Tuning a minibinder for hydroxymyristoyl-ACP dehydratase

The target is hydroxymyristoyl-ACP dehydratase from Rhodanobacteraceae.

Target sequence: MNPVHAFTIDAGHPAFAGHFPGHPIAPGVLLLQHVADALRAVAGERMTGVPEAKFIQPLLPGESASVTLAGGEGRWKFTVARGSDVLVRGSVTGSAA

Starting binder: MSLTIVINSFGFDDDLVDEDRLERIAERHDGVVLFEYTEDSVDVYRLQDDGTLLHVEQIYYNQ

Predicted starting complex, target first:
Amino acid sequence: MNPVHAFTIDAGHPAFAGHFPGHPIAPGVLLLQHVADALRAVAGERMTGVPEAKFIQPLLPGESASVTLAGGEGRWKFTVARGSDVLVRGSVTGSAA
Amino acid sequence: MSLTIVINSFGFDDDLVDEDRLERIAERHDGVVLFEYTEDSVDVYRLQDDGTLLHVEQIYYNQ
């Protein structure tokens, strides 16, 4: 039973206008920021590294996604998913905040 | 050497900036460095001590 941290990036978020005109998608850095937020919320850790991240599908304006973390003690596997569709997966490191 | 992460969500041609250049840029920033490919550039972010990602550099394609 892995913790889940849900989020939505509002369609009016300024990142969409610059990324990319005519093809708005959430920047990968914004998705990783939500992974960092999930790590703090779920485990009380600050993200200190991203050893691996694979970006599989984009997250579009106004869509909701969730972060799932598995592991512990500063070493976590993560998945960012939109329902059953995996958008990003990889691993992060953290330390107690 | 810093840990690097490359993001190419739209599948832009990753030959536009070679790996040696990315490594030299990552070495200028201690810690974790993230490269995100865009239409005409690579955006460079550094992971801060508080867990946030800071935009530190933009690299235009040399074509």

Every structure described here, and every gain, loss or lack of change in binding, is a computed estimate rather than a measurement.

1. What does F12I+Y45F+G51V do, when the binder's Phe12 rests on target Phe20, its Tyr45 on target Val29, and its Gly51 grazes target Gln33, Ala36 and Met47? Predicted binding is weaker, so the starting design remains the current lead. The variant cannot be placed reliably on the target. Valine may crowd a spot where glycine fits, but the lost ring or hydroxyl could also matter.

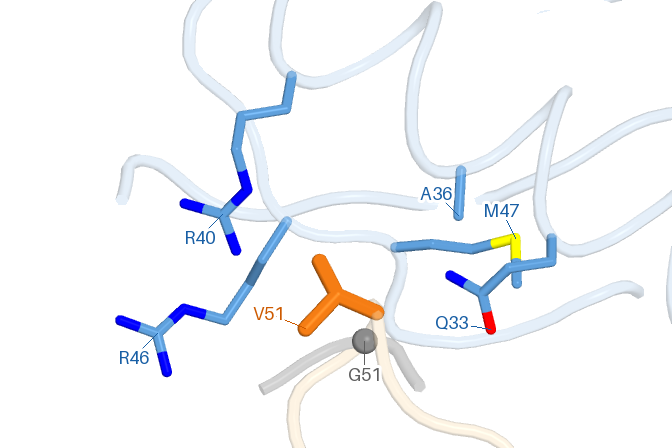
G51V beside target Gln33, Ala36 and Met47, with the old side chain gray, the new one orange and target residues blue. Each close-up shows one of several predicted models, with close polar atoms joined by dashes; the discussion ignores those that don't recur across predictions.

2. The binder's Leu3 brushes target Val50 and Pro51, while its Phe12 and Tyr45 meet target Phe20 and Val29. How does L3M+F12L+Y45L fare? It is computed to be unfavorable and is dropped. No dependable binding arrangement emerges. Leucine keeps both aromatic sites hydrophobic, but may cover their partners less well than a broad ring.

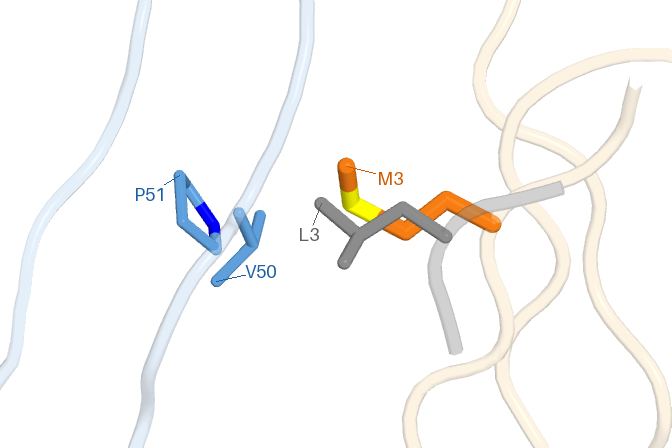
L3M near target Val50 and Pro51.

3. The binder's loop residue Phe10 touches target Phe20 and Ile25. Its Glu36 lies against target Pro27 and hydrogen-bonds to the backbone of Gly28 and Val29, and its Leu53 meets target Val29 and Leu32. What follows from F10I+E36D+L53F? Predicted binding is stronger, and this becomes the current lead. Ile10 keeps target Ile25 and trades Phe20 for the stretch from Phe55 to Pro58. The shorter Asp36 preserves the hydrogen bonds and also nestles against target Gly28. Phe53 adds target Met47, though a backbone hydrogen bond to Gln33 goes. Elsewhere, binder Val6 and Val32 replace Ile5 on target Val50, and binder Asn8 replaces Ile7 on target Phe55. The sheet seems to settle into a better fit, for which no single swap can be credited.

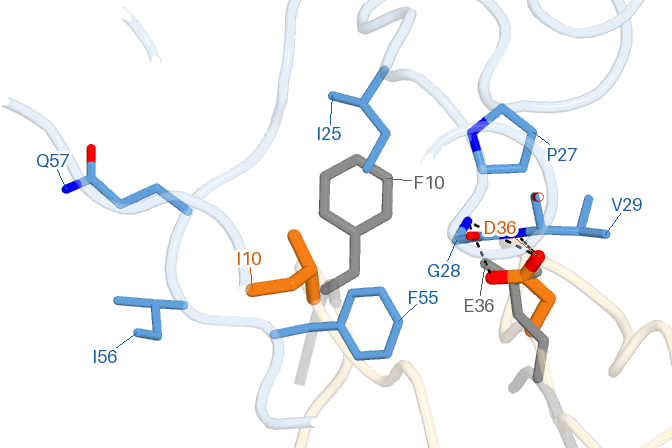
F10I+E36D with target Ile25, Pro27, Gly28, Val29 and Phe55.

4. Does I25V matter, given that the binder's Ile25 sits in its helix and makes no lasting contact with the target? The swap is computed to be favorable and joins the current lead. Val25 has no regular target partner either, so contacts do not explain the gain.

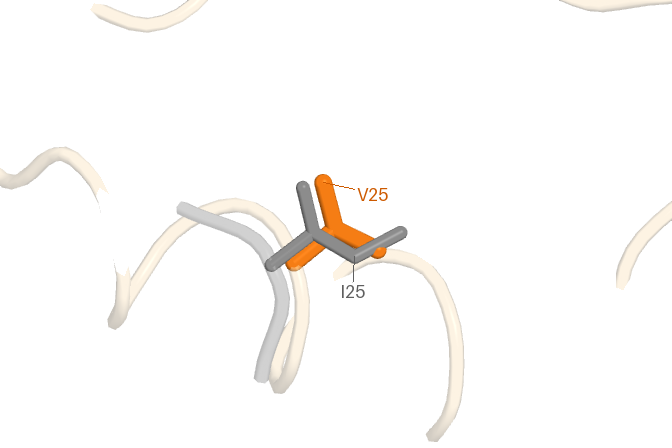
I25V, with no target residue near enough to draw.

5. What about N8L+L47S+D49A, where the binder's Asn8 touches target Phe55, its Leu47 lies along target Met47, Thr48 and Gly49, and its Asp49 has a backbone hydrogen bond with target Arg46? Predicted binding is much weaker, and the swaps are discarded. The model finds no convincing placement. Small, polar serine probably cannot replace leucine against the target strand, though the other swaps may contribute.

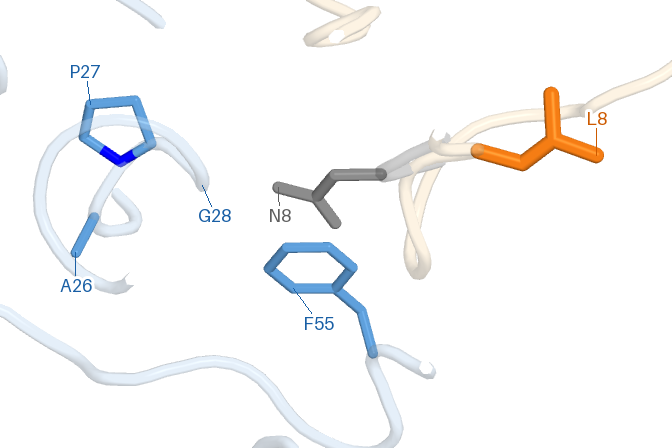
N8L near target Pro27, Gly28 and Phe55.

6. On the binder's first strand, Val6 touches target Val50, while binder loop residues Asp14 and Asp30 have no steady partner on the target. How does V6I+D14P+D30N compare? It is computed to be favorable, and all three swaps carry forward. Ile6 now spans target Val50, Ala53 and Phe55, while Pro14 and Asn30 stay out of the interface. The extra methyl group plausibly fills out a hydrophobic patch, but a stiffer loop or reduced negative charge could also help.

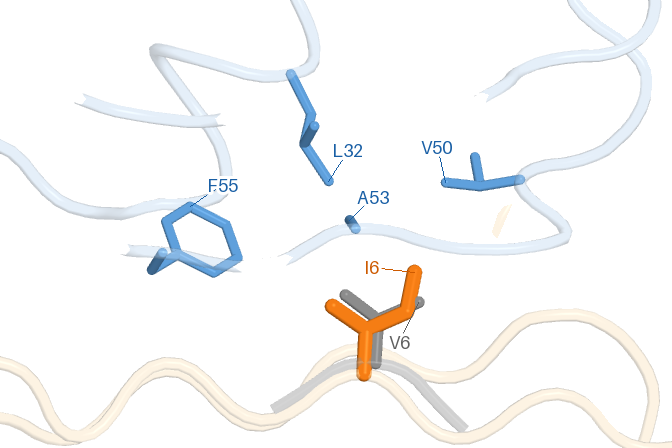
V6I among target Leu32, Val50, Ala53 and Phe55.

7. The binder's Glu39 skims the target loop around Phe20, its Asp50 grazes target Arg40 and Arg46, and its Phe53 sits on target Val29, Leu32 and Met47. What comes of E39L+D50W+F53Y? Predicted binding is far weaker, so the current lead stands. With no trustworthy complex, the cause is uncertain. Tyrosine may push a hydroxyl into a nonpolar patch, and tryptophan replaces an acid near two arginines.

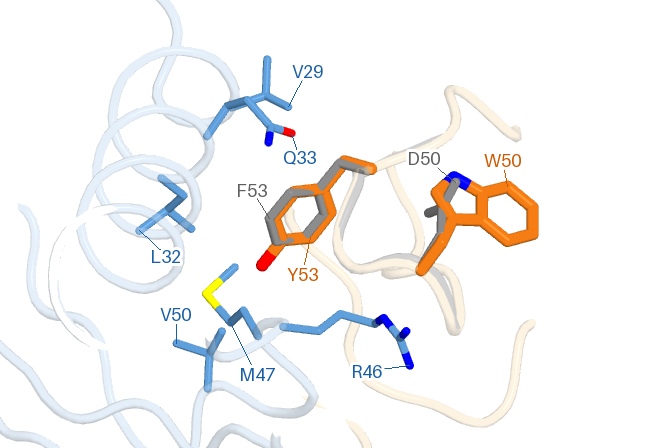
F53Y+D50W with target Val29, Leu32, Arg46 and Met47.

8. How does D36M alone affect the site where binder Asp36 fits against target Pro27 and Gly28 and hydrogen-bonds to the backbone of Gly28 and Val29? It is computed to be strongly unfavorable, and Asp36 stays. The variant has no well-defined position on the target, probably because methionine cannot match a carboxylate at accepting hydrogen bonds from backbone NH groups.

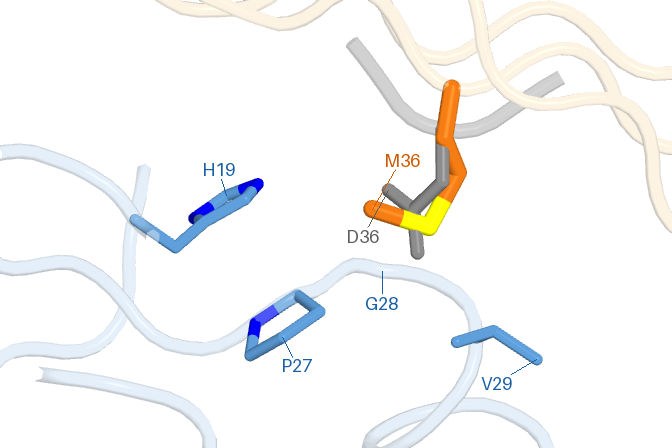
D36M beside target His19, Pro27, Gly28 and Val29.

9. What happens with R28K+D36E+H55L, which lengthens that same acid at target Gly28 and Val29 and changes binder Arg28 and His55, both outside the interface? Predicted binding is weaker, and the current lead is kept. Glu36 makes the hydrogen bonds and touches target Pro27 but loses the packing against Gly28, while the other new residues gain no steady contact. Aspartate may allow a snugger fit, although this round does not isolate it.

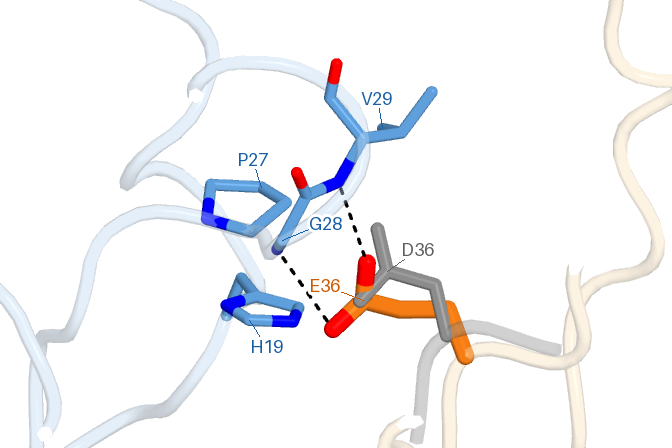
D36E beside target His19, Pro27, Gly28 and Val29.

10. Binder Gly51, on the fourth strand, lightly touches target Gln33, Ala36, Arg46 and Met47. What does G51V do by itself? The swap is computed to be highly unfavorable and is not kept. Val51 makes no lasting target contact, binder Leu47 loses target Thr48, and binder Phe53 loses target Met47. A branched side chain may force this edge away or distort a backbone shape that glycine permits.

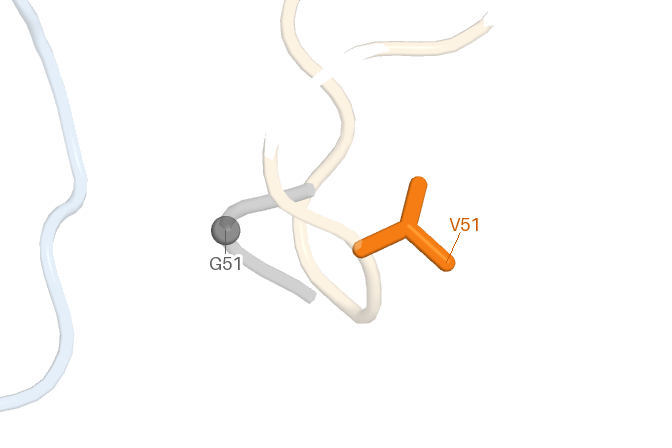
G51V, with the old binder laid onto the new pose and no target residue near enough to draw.

11. The binder's Ile7 grazes target Phe55, its Leu34 bridges target Val29 and Phe55, and its Leu47 covers target Thr48 and Gly49. Where does I7R+L34K+L47Q take the design? Predicted binding is much weaker, and the set is rejected. No reliable complex forms in the model. Burying charged or polar groups here likely costs them their water without supplying good partners.

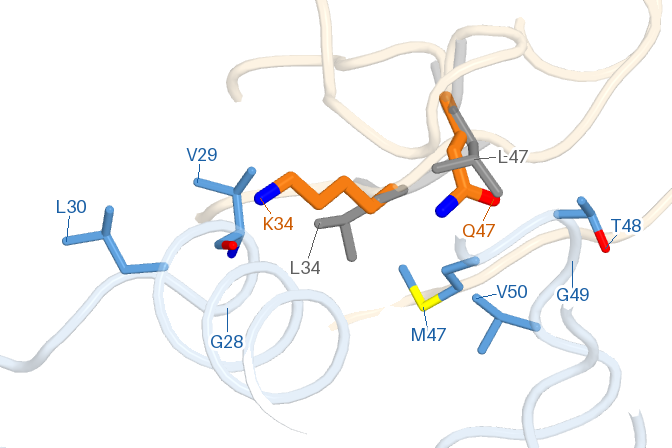
L34K+L47Q with target Val29, Thr48 and Gly49.

12. How does N8Y+I10Q+F12S turn out, when binder Asn8 meets target Phe55, binder Ile10 lies on target Phe55, Ile56 and Pro58, and binder Phe12 brushes target Ile25? It is computed to be very unfavorable, leaving the current lead in place. The binder's position becomes uncertain. Its loop may miss the two hydrophobic side chains, or tyrosine may be too large for the strand site.

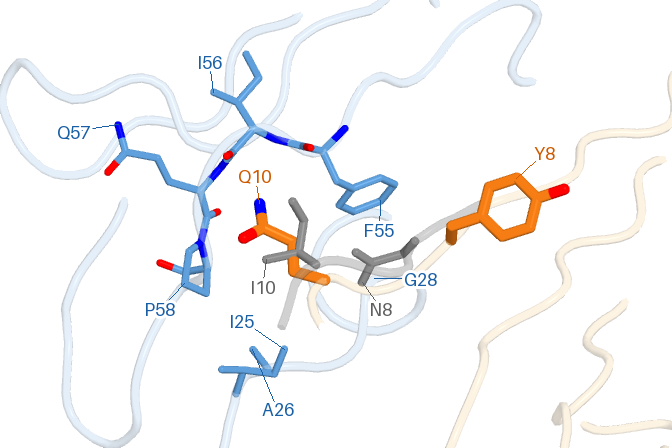
I10Q+N8Y near target Phe55, Ile56 and Pro58.

13. What results from N8I+D36G+E39Y, which alters the binder's Asn8 at target Phe55, its Asp36 at target Gly28 and Val29, and its Glu39 on the fringe of target Phe20? Predicted binding is far weaker, and nothing carries forward. There is no credible docked structure to inspect. Losing the carboxylate is a likely cause, in line with round 8, though the other swaps may add to it.

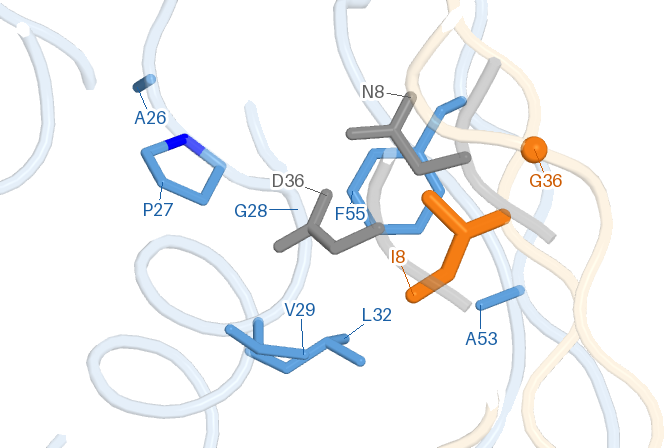
N8I+D36G with target Pro27, Gly28, Val29 and Phe55.

14. Binder Ile6 covers target Val50, Ala53 and Phe55, while binder Asn8 and Tyr45 touch target Phe55 and Val29, respectively. What is the effect of I6W+N8Y+Y45L? The combination is computed to be strongly unfavorable and is set aside. It yields no secure placement. Two large rings may overfill the space beside the first strand, and losing Tyr45 may also hurt.

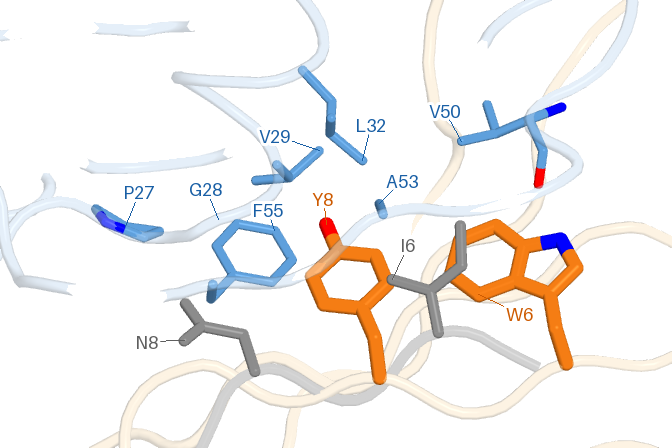
N8Y+I6W near target Val50, Ala53 and Phe55.

15. What if D36R reverses the charge on binder Asp36, which hydrogen-bonds to target Gly28 and Val29? Predicted binding is much weaker, so aspartate remains. The model cannot settle on a bound arrangement. These target residues begin a helix, where exposed NH groups suit a negative acceptor, so a long, positive donor is probably mismatched.

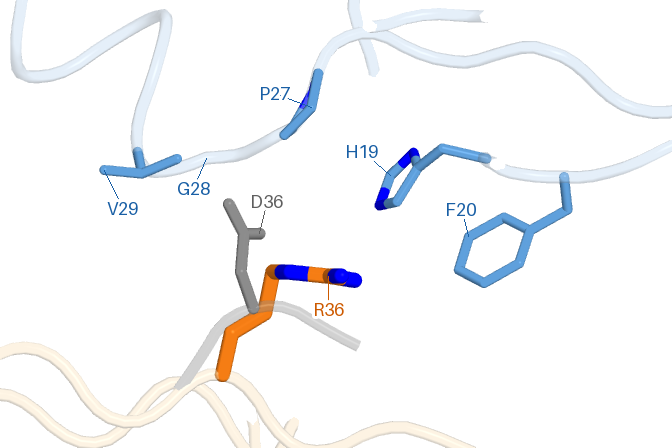
D36R beside target Phe20, Pro27, Gly28 and Val29.

16. The binder's Ile7 and Glu39 only skim target Phe55 and the Phe20 loop, while its Phe53 presses on target Val29, Leu32 and Met47. How does I7V+E39M+F53S do? It is computed to be highly unfavorable, and the current lead holds. No dependable complex is predicted. Serine probably leaves the patch beneath the ring uncovered, though its effect cannot be separated from the others.

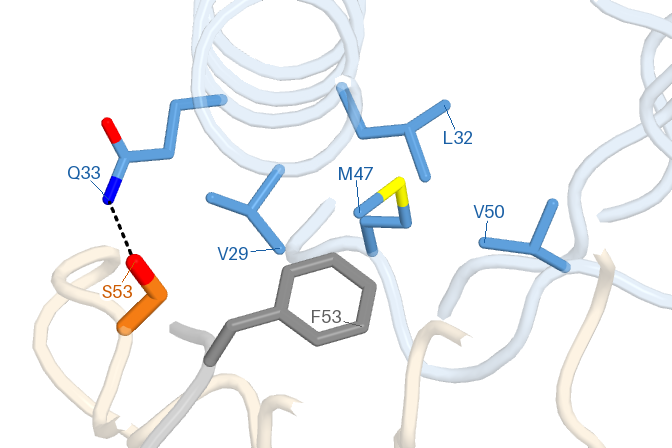
F53S with target Val29, Leu32 and Met47.

The best design overall comes from round 6 and carries V6I+F10I+D14P+I25V+D30N+E36D+L53F. Its predicted binding is much stronger than that of the start, and its interface is modelled with confidence.

Final binder: MSLTIIINSIGFDPDLVDEDRLERVAERHNGVVLFDYTEDSVDVYRLQDDGTFLHVEQIYYNQ

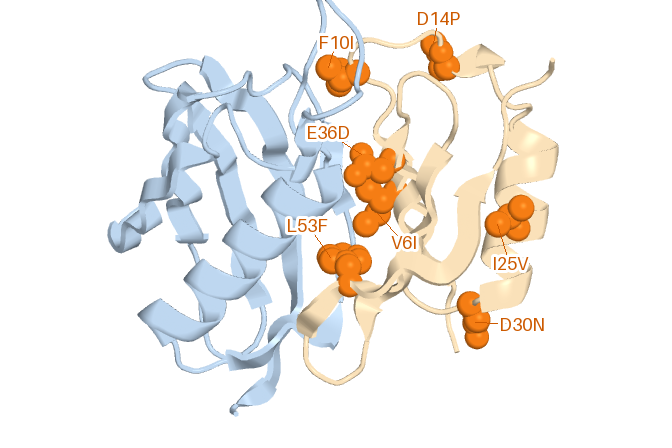
The whole final complex, with the target pale blue, the binder pale orange and side chains that differ from the start as orange spheres.

The predictions favor a largely hydrophobic sheet with one acidic anchor. That anchor is binder position 36, apparently best as aspartate, hydrogen-bonded to the backbone of target Gly28 and Val29. On one side, binder Ile6 and Ile10 bring branched nonpolar side chains to target Phe55 and its neighbors, with a compact Asn8 between them. On the other, binder Phe53 sets a ring on target Val29, Leu32 and Met47, and binder Leu47 covers target Thr48 and Gly49. Binder Leu34 and Tyr45 add packing at target Val29, while binder Thr4, Val32 and Thr38 meet target Pro51, Val50 and His19, respectively.

Single swaps give the clearest predicted warnings: avoid methionine or arginine at binder position 36, and valine in place of Gly51. Grouped swaps suggest, less firmly, avoiding polar or charged residues at binder positions 10, 34, 47 and 53, large rings at 6 and 8, and the replacement of Tyr45.